The target was a DUF2591 domain-containing protein from Enterobacterales.

Target sequence: MKIKTSKLKGLALDWAVGKAVGVDVRIGKEFIVDANNCVYSPSSDWLKCGEFIETYAIELINEMLSNDFGHYQIAWSAICNYLQDNYYDGDTPQEAICRATVAVVLGGEVDVPKELLNG

Starting nanobody, numbered sequentially along the chain: EVQLLESGGGLVQPGGSLRLSCAASGRLFFAYDMAWFRQAPGKERELVSEITNRGSTTYADSVKGRFTISRDNSKNTLYLQMNSLKPEDTAVYYCNALRTPSGEEFQYWGQGTLVTVSS

Structure prediction before any mutation:
Amino acid sequence: MKIKTSKLKGLALDWAVGKAVGVDVRIGKEFIVDANNCVYSPSSDWLKCGEFIETYAIELINEMLSNDFGHYQIAWSAICNYLQDNYYDGDTPQEAICRATVAVVLGGEVDVPKELLNG
Amino acid sequence: EVQLLESGGGLVQPGGSLRLSCAASGRLFFAYDMAWFRQAPGKERELVSEITNRGSTTYADSVKGRFTISRDNSKNTLYLQMNSLKPEDTAVYYCNALRTPSGEEFQYWGQGTLVTVSS
């Protein structure tokens, strides 16, 4: 099922990152796993995201957003030259970095297994 | 968070022209959908024109063909070129910026600039 890269999160995002960077991933019950049966969770892993920042020359930018109801959000945006003025937001820096990584390699939409979309 | 400052309002004769500017703060101007609104005395604030972060534009029927919205991301500035002005265009004009990084909308308004169209 095609899903916008900007909407990927959780296990669907972790799976898509694996596909983008060439990791042999499988869908587990609670986790994405690699070929060694190790948990693959780049969307919450600074070491992997640090590698992605370096590989894709990602610039990470934050902005504090607020509304009149007292709600606050830090918006994390990932950009790079490979995205040609496109940017990817995330609730965390890792989420933004991972979405940008997927977009650079697989584009703005990804075919995601349906079992990852009913979370 | 973005701060917005409008300028360029003033008194003009019917048939005249004005160019409004809205200066925006911050590095993420390119990520905002921008708009001009106006509010005439005793009336509700109404949408005049929009320009998305990708450059797509829309106009209220009452201003089509007379007003042109534009943006310059290198200068963090939104513009409204107003030609063939009419007395009914008299209003306070407001700059609006919209961000929806996680689906929640965050809107920001300038203080407004007064346009008076009168003999």

Every structure and binding effect described here came from prediction rather than measurement.

## Candidate 1: positions 32 and 106

We began with two binder mutations, Y to H at position 32 and F to Y at position 106. Y32, in CDR1, had packed against and hydrogen-bonded to target E63, while F106, in CDR3, had rested on target L65, S66 and Q73. All told, this variant was predicted to bind more weakly. No reliable pose emerged, and we could not divide the blame between the mutations. The starting design remained our reference.

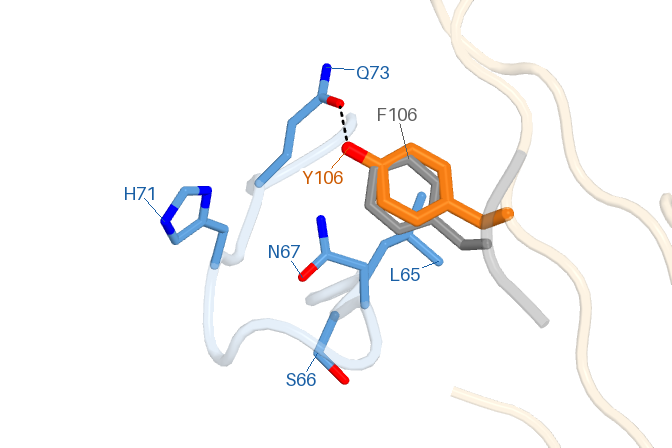
F to Y at position 106 near target L65, S66 and Q73, with the old side chain gray, the new one orange and target residues blue. Throughout, dashed lines are the polar contacts of just the one model drawn; the text goes by what most predictions agree on, which may be fewer bonds.

## Candidate 2: position 28

Next came L to D at position 28, where the CDR1 leucine had packed against target I61 and E63. Here was the takeaway: predicted binding deteriorated. The placement was uncertain, but putting a negative charge beside a glutamate plausibly caused repulsion. We kept leucine.

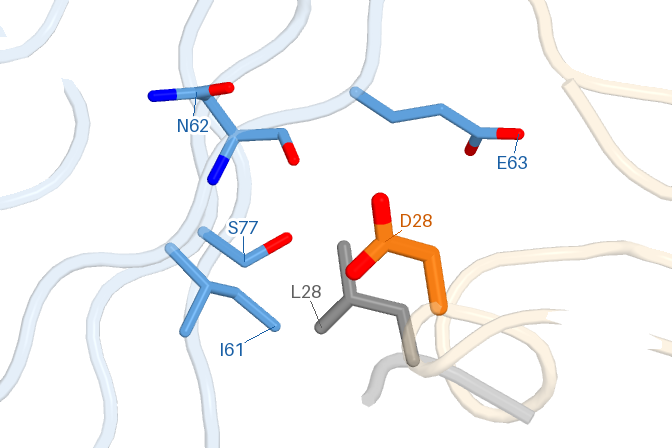
L to D at position 28, with target I61, N62, E63 and S77.

## Candidate 3: position 32

Y to G at position 32 changed the tyrosine that had engaged target E63. This mutant was expected to bind less avidly than the reference, which stayed in place. It yielded no trustworthy pose. Glycine has no side chain to pack or donate a hydrogen bond, and it may also have loosened the loop.

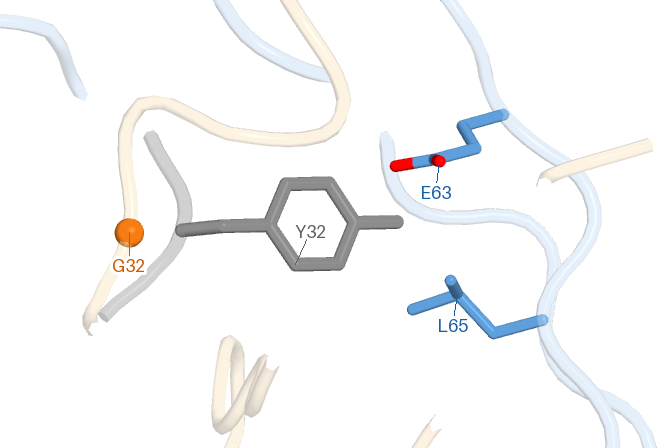
Y to G at position 32, laid onto the earlier design's pose, with target E63 and L65.

## Candidate 4: position 54

In CDR2, R54 had hydrogen-bonded to target N86. R to Y at position 54 had little effect on predicted binding. The tyrosine found no lasting partner, suggesting that the arginine's bond had been worth little. The reference was unchanged.

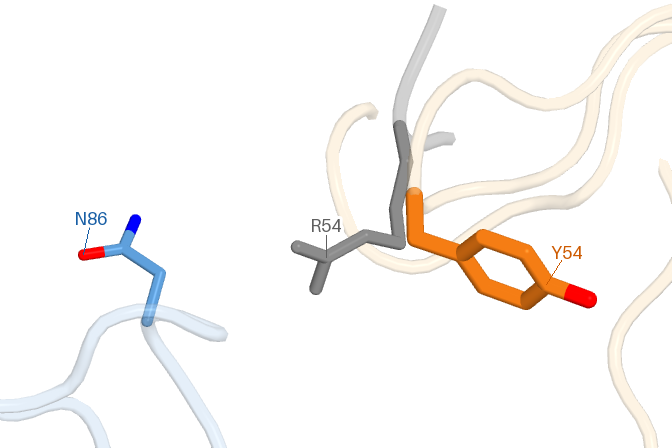
R to Y at position 54, beside target N86.

## Candidate 5: positions 27 and 101

This candidate combined R to K at position 27 with P to Y at position 101. In CDR1, R27 had formed a salt bridge with target E59 and packed on I61. In CDR3, P101 had touched target L65 and A75. The variant was a stronger predicted binder than the reference, and replaced it.

K27 kept the I61 contact without the salt bridge. Y101 packed against target L65, Q73, A75 and D89, and hydrogen-bonded to the backbone of W76 and G90. Elsewhere, binder Y32 stopped packing on E63, while binder S102 and E104 lost their bonds to target Q73 and H71, respectively. A broad ring with a polar tip could explain the gain, although this pair alone could not assign credit.

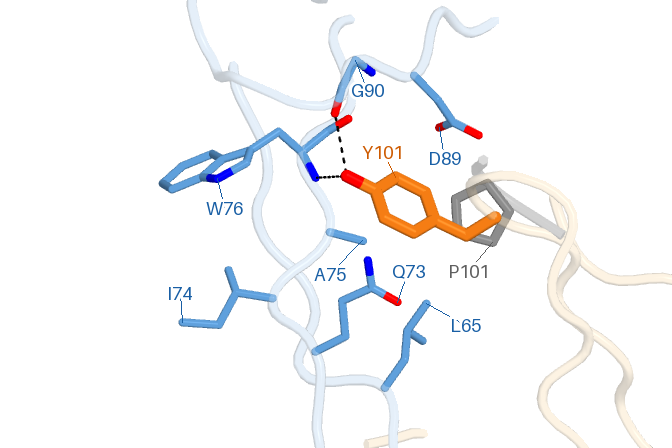
P to Y at position 101, among target L65, Q73, A75, W76, D89 and G90.

## Candidate 6: position 106

We then tried F to T at position 106, whose ring now lay on target L65 and S66. All told, the variant was computed to bind far more weakly, and we retained phenylalanine. No dependable pose was found. Small, polar threonine probably could not cover the target's leucine as the ring had.

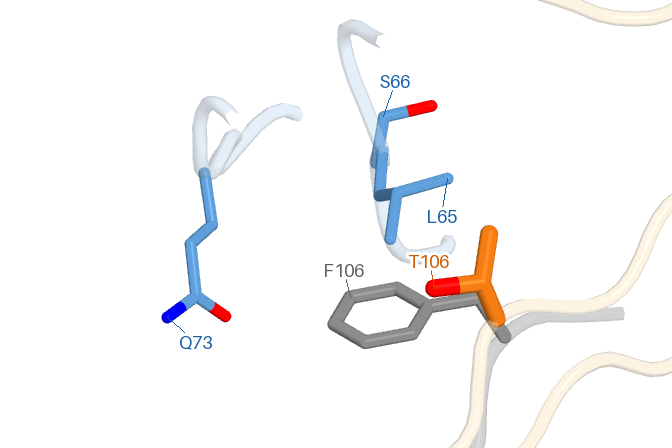
F to T at position 106, laid onto the earlier design's pose, with target L65, S66 and Q73.

## Candidate 7: position 107

Q to E at position 107 altered a CDR3 residue with no persistent target contact. The takeaway was that predicted binding held roughly steady. Glutamate also stayed clear of the target, so its charge apparently had little to act on. We kept the reference.

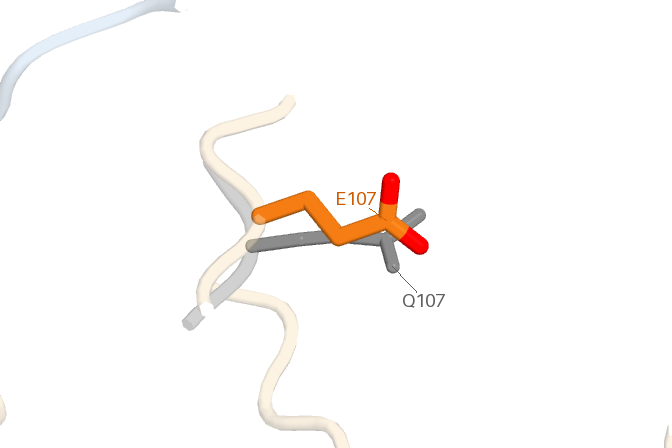
Q to E at position 107, with no target residue close enough to be drawn.

## Candidate 8: position 106

F to M at position 106 again replaced the ring lying on target L65 and S66. This mutant was expected to bind less avidly than the reference, and was set aside. Methionine reached the same partners, so the contacts alone did not explain the drop. A flexible chain may have packed less snugly than a rigid ring, while preserving more hydrophobic cover than threonine.

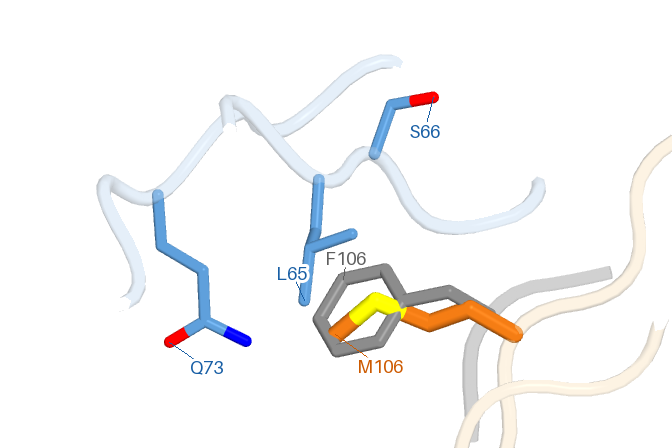
F to M at position 106, with target L65, S66 and Q73.

## Candidate 9: positions 32 and 101

Here we made Y to F at both positions 32 and 101. Y32 had hydrogen-bonded to target E63, while Y101 had combined broad packing with bonds to the backbone of target W76 and G90. The pair sharply weakened predicted binding, and both tyrosines stayed. The complex could not be placed reliably. Since phenylalanine is tyrosine without its hydroxyl, at least one of those hydroxyls probably mattered, though we could not say which.

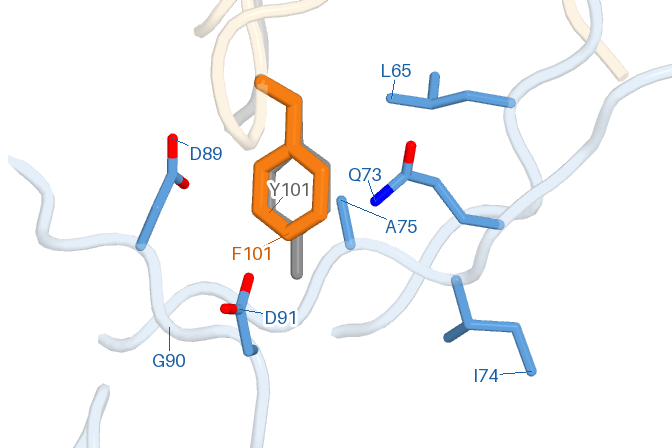
Y to F at position 101, with target L65, Q73, A75, D89 and G90.

## Candidate 10: positions 27 and 54

K to R at position 27 came with R to G at position 54. K27 had packed on target I61, and R54 had bonded to target N86. This variant was about equal to the reference in predicted binding, and was not adopted.

R27 recovered the E59 salt bridge while still touching I61, binder Y32 packed on target E63 again, and G54 made no stable contact. Unless the effects cancelled, neither position mattered much, which pointed to Y101 as the likelier source of the earlier gain.

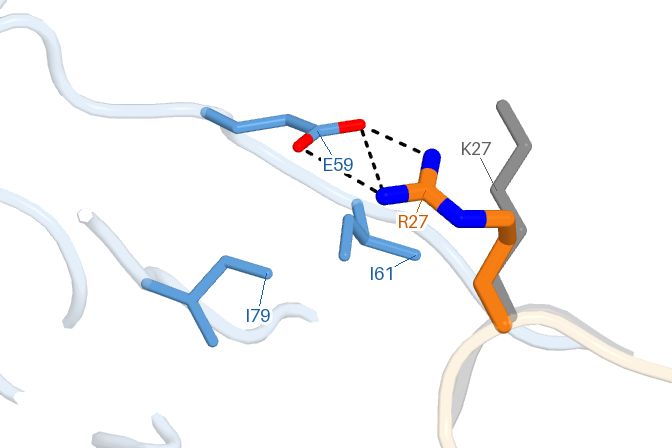
K to R at position 27, with target E59, I61 and I79.

## Candidate 11: position 54

R to N at position 54 once more replaced the partner of target N86. All told, the variant was predicted to bind much as before, so the reference stood. Asparagine made no regular contact, and binder Y101 lost its bond to the target W76 backbone. With tyrosine, glycine and asparagine all tolerated, position 54 looked peripheral.

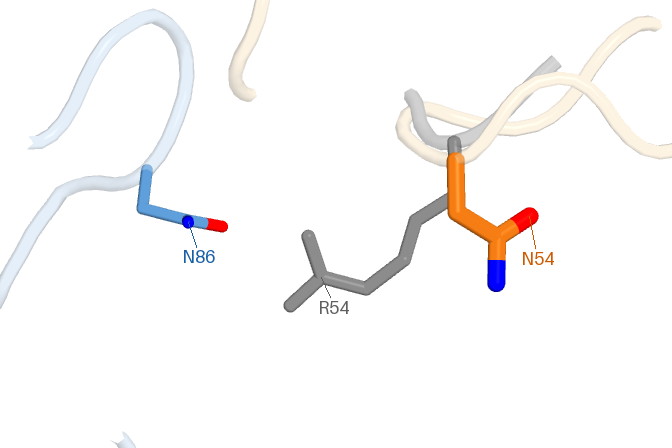
R to N at position 54, beside target N86.

## Candidate 12: position 102

Next was S to I at position 102, a CDR3 serine that by then hydrogen-bonded to target D91. The takeaway here was that predicted binding improved, and this became the reference. Isoleucine packed on target D89 and G90. Glycine leaves its backbone accessible, and covering that surface may have been worth more than a hydrogen bond that had to compete with water.

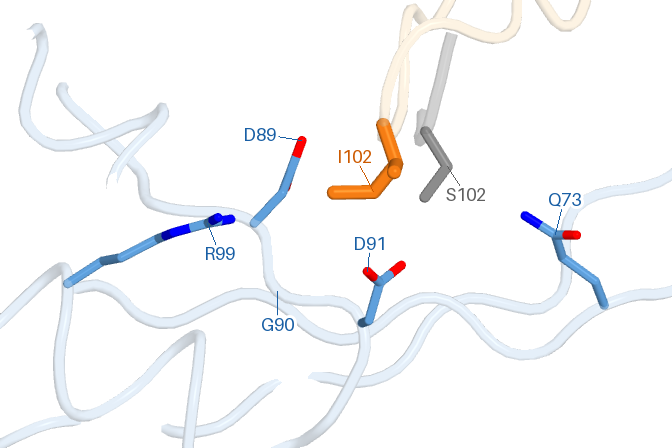
S to I at position 102, with target Q73, D89, G90 and D91.

## Candidate 13: position 101

Y to M at position 101 replaced the residue that had packed on target L65, Q73, A75 and D89 and bonded to the W76 and G90 backbone. The mutant was expected to bind far less avidly than the reference. No convincing pose emerged. Methionine offered neither a flat ring nor a hydroxyl, and probably could not reproduce that fit. Tyrosine stayed.

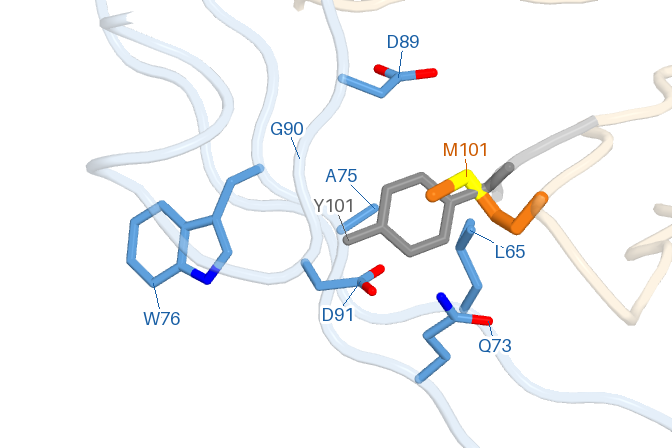
Y to M at position 101, among target L65, Q73, A75, W76, D89 and G90.

## Candidate 14: positions 101 and 106

We paired Y to I at position 101 with F to Y at position 106. Y101 had held those same partners, and F106 now touched target L65, S66 and N67. Together the mutations greatly weakened predicted binding, and neither was kept. The pose was unresolved. Given the methionine result, losing Y101 could have sufficed, so the cost of tyrosine at 106 remained unknown.

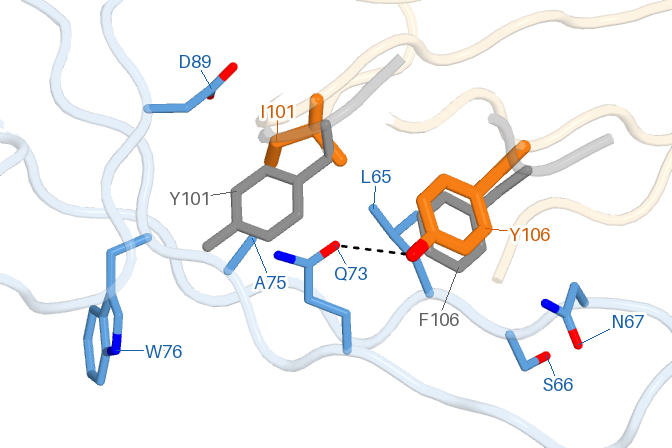
Y to I at position 101 and F to Y at position 106, with target L65, S66, N67, Q73, A75, W76 and D89.

## Candidate 15: positions 27 and 30

Back in CDR1, we tried K to W at position 27 and F to L at position 30. K27 had touched target I61, and F30 had packed on target D85 and Y87. The variant was little different from the reference in predicted binding, and did not replace it.

W27 only grazed target E63, while L30 kept the Y87 contact. Binder L28 picked up target I79 and Y87, binder I102 reached D91, and binder F106 lost N67. This shuffling suggested an adaptable edge that did not need a ring at position 30.

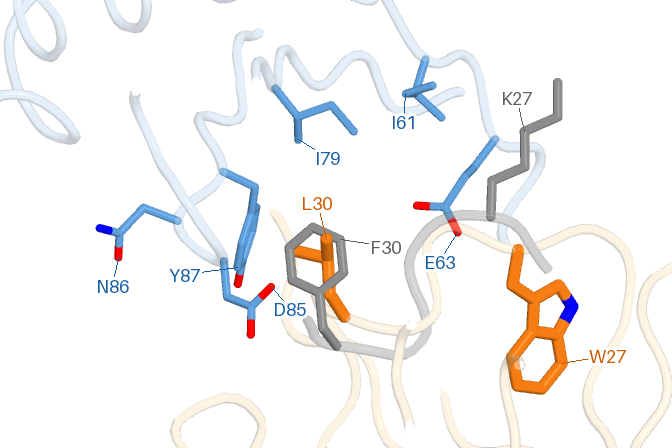
K to W at position 27 and F to L at position 30, with target I61, E63, I79, D85 and Y87.

## Candidate 16: positions 53 and 99

N to H at position 53 accompanied R to Y at position 99. N53, in CDR2, had only brushed target Y87. The binder's R99, in CDR3, had formed salt bridges with target E63 and D89, packed on L65 and hydrogen-bonded to S77. All told, this variant was predicted to bind far more weakly, and we discarded it. It gave no credible pose. Removing the positive charge between acidic partners was the likelier cause, though neither mutation was tested alone.

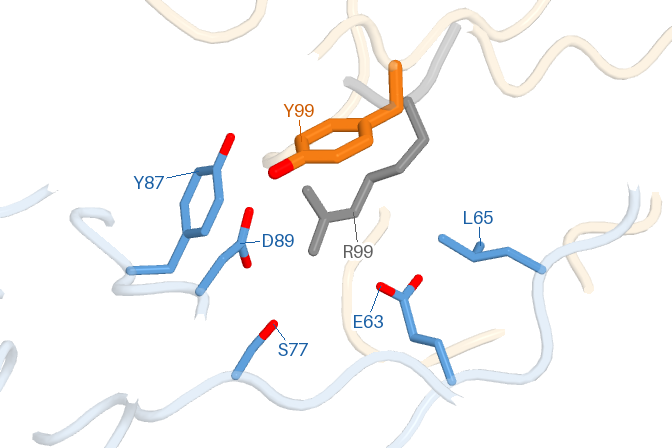
R to Y at position 99, laid onto the earlier design's pose, with target E63, L65, S77, Y87 and D89.

## Candidate 17: positions 28 and 106

This candidate carried L to R at position 28 and F to I at position 106. L28 had packed on target I61 and E63, and F106 on target L65, S66 and N67. The takeaway was a steep fall in predicted binding, so the reference stood. With no secure pose, the reason was uncertain. Losing the ring at 106 had been costly before, and we could not judge the arginine separately.

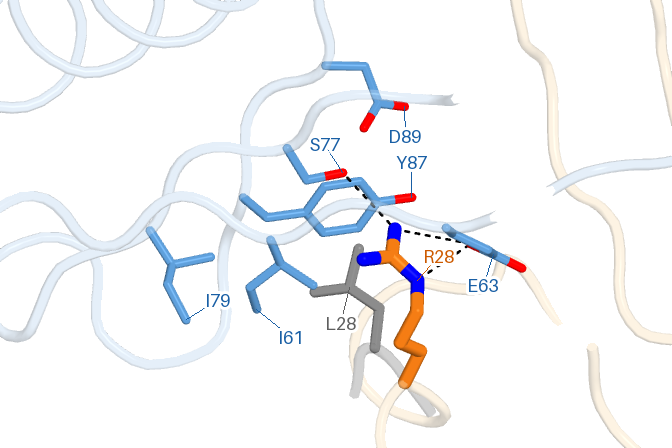
L to R at position 28, with target I61, E63, S77, I79, Y87 and D89.

## Candidate 18: position 28

We revisited L to D at position 28 in the current reference, where leucine still touched target I61 and E63. This mutant was expected to bind much less avidly, and leucine stayed.

D28 sat against target E63, bringing like charges together, and binder R99 lost its salt bridge to that glutamate. Binder F30 shifted from target D85 to I61 and I79, and binder Y32 packed on E63 again. Repulsion and the broken bridge probably outweighed that packing.

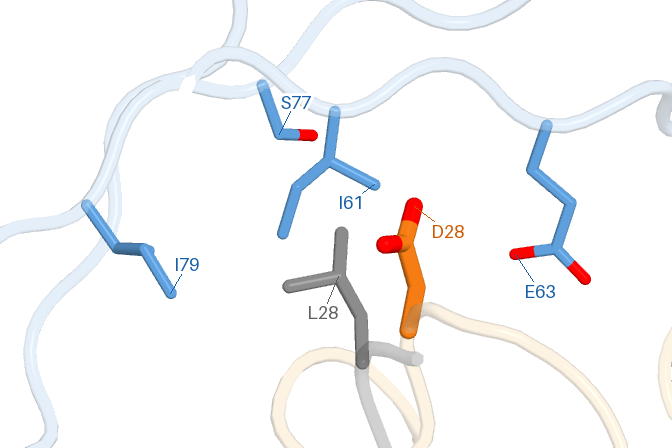
L to D at position 28, with target I61, E63, S77 and I79.

## Candidate 19: position 30

At position 30, the binder's phenylalanine had packed on target D85 and Y87. F to K at position 30 improved predicted binding and was carried forward. Lysine kept the D85 contact and hydrogen-bonded to the backbone of target Q84, while binder L28 moved from target I61 to Y87. A long, positively charged side chain plausibly suited this acidic loop, although no salt bridge appeared.

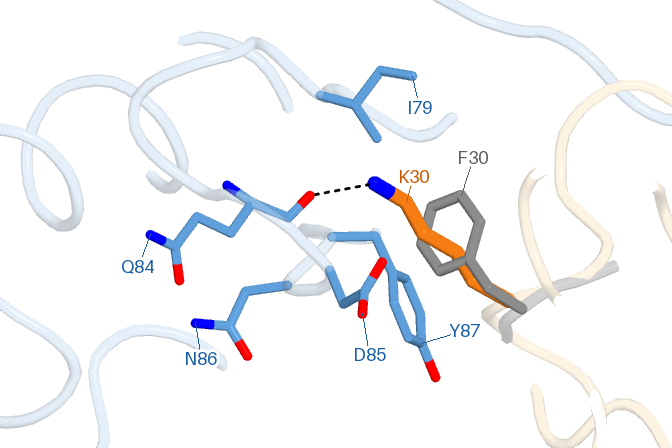
F to K at position 30, with target I79, Q84, D85, N86 and Y87.

## What the predictions favored

Candidate 19 was the best design, carrying R to K at position 27, F to K at position 30, P to Y at position 101 and S to I at position 102. Its predicted binding was far better than the start's, with moderate confidence in the interface.

Final sequence: EVQLLESGGGLVQPGGSLRLSCAASGKLFKAYDMAWFRQAPGKERELVSEITNRGSTTYADSVKGRFTISRDNSKNTLYLQMNSLKPEDTAVYYCNALRTYIGEEFQYWGQGTLVTVSS

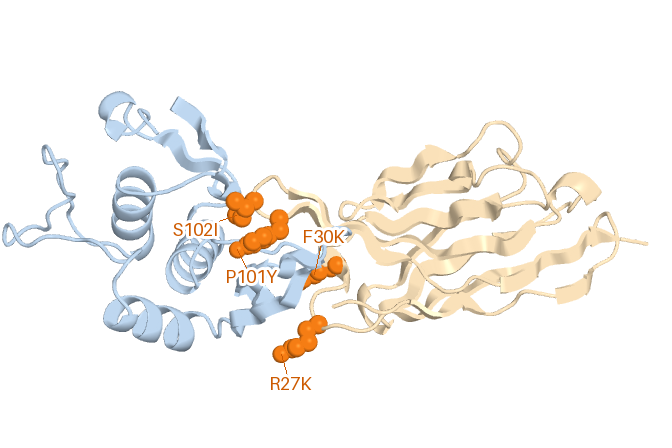
The final complex, with the target pale blue, the binder pale orange and side chains that differ from the start as orange spheres.

The predictions favored a binder anchored through CDR3. Tyrosine at 101 supplied both packing and bonds to the target backbone, phenylalanine at 106 covered target L65, and hydrophobic isoleucine at 102 lay against target G90. Arginine at 99 bridged target E63 and D89, though its importance rested on a paired change. In CDR1, they favored leucine at 28, tyrosine at 32 to bond with target E63, and lysine at 30 beside target Q84 and D85.

Binder positions 27, 54 and 107 tolerated the substitutions tried. The things to avoid, by these predictions, were a negative charge at 28 beside target E63, non-aromatic replacements at 101 or 106, and stripping away the side chain at 32.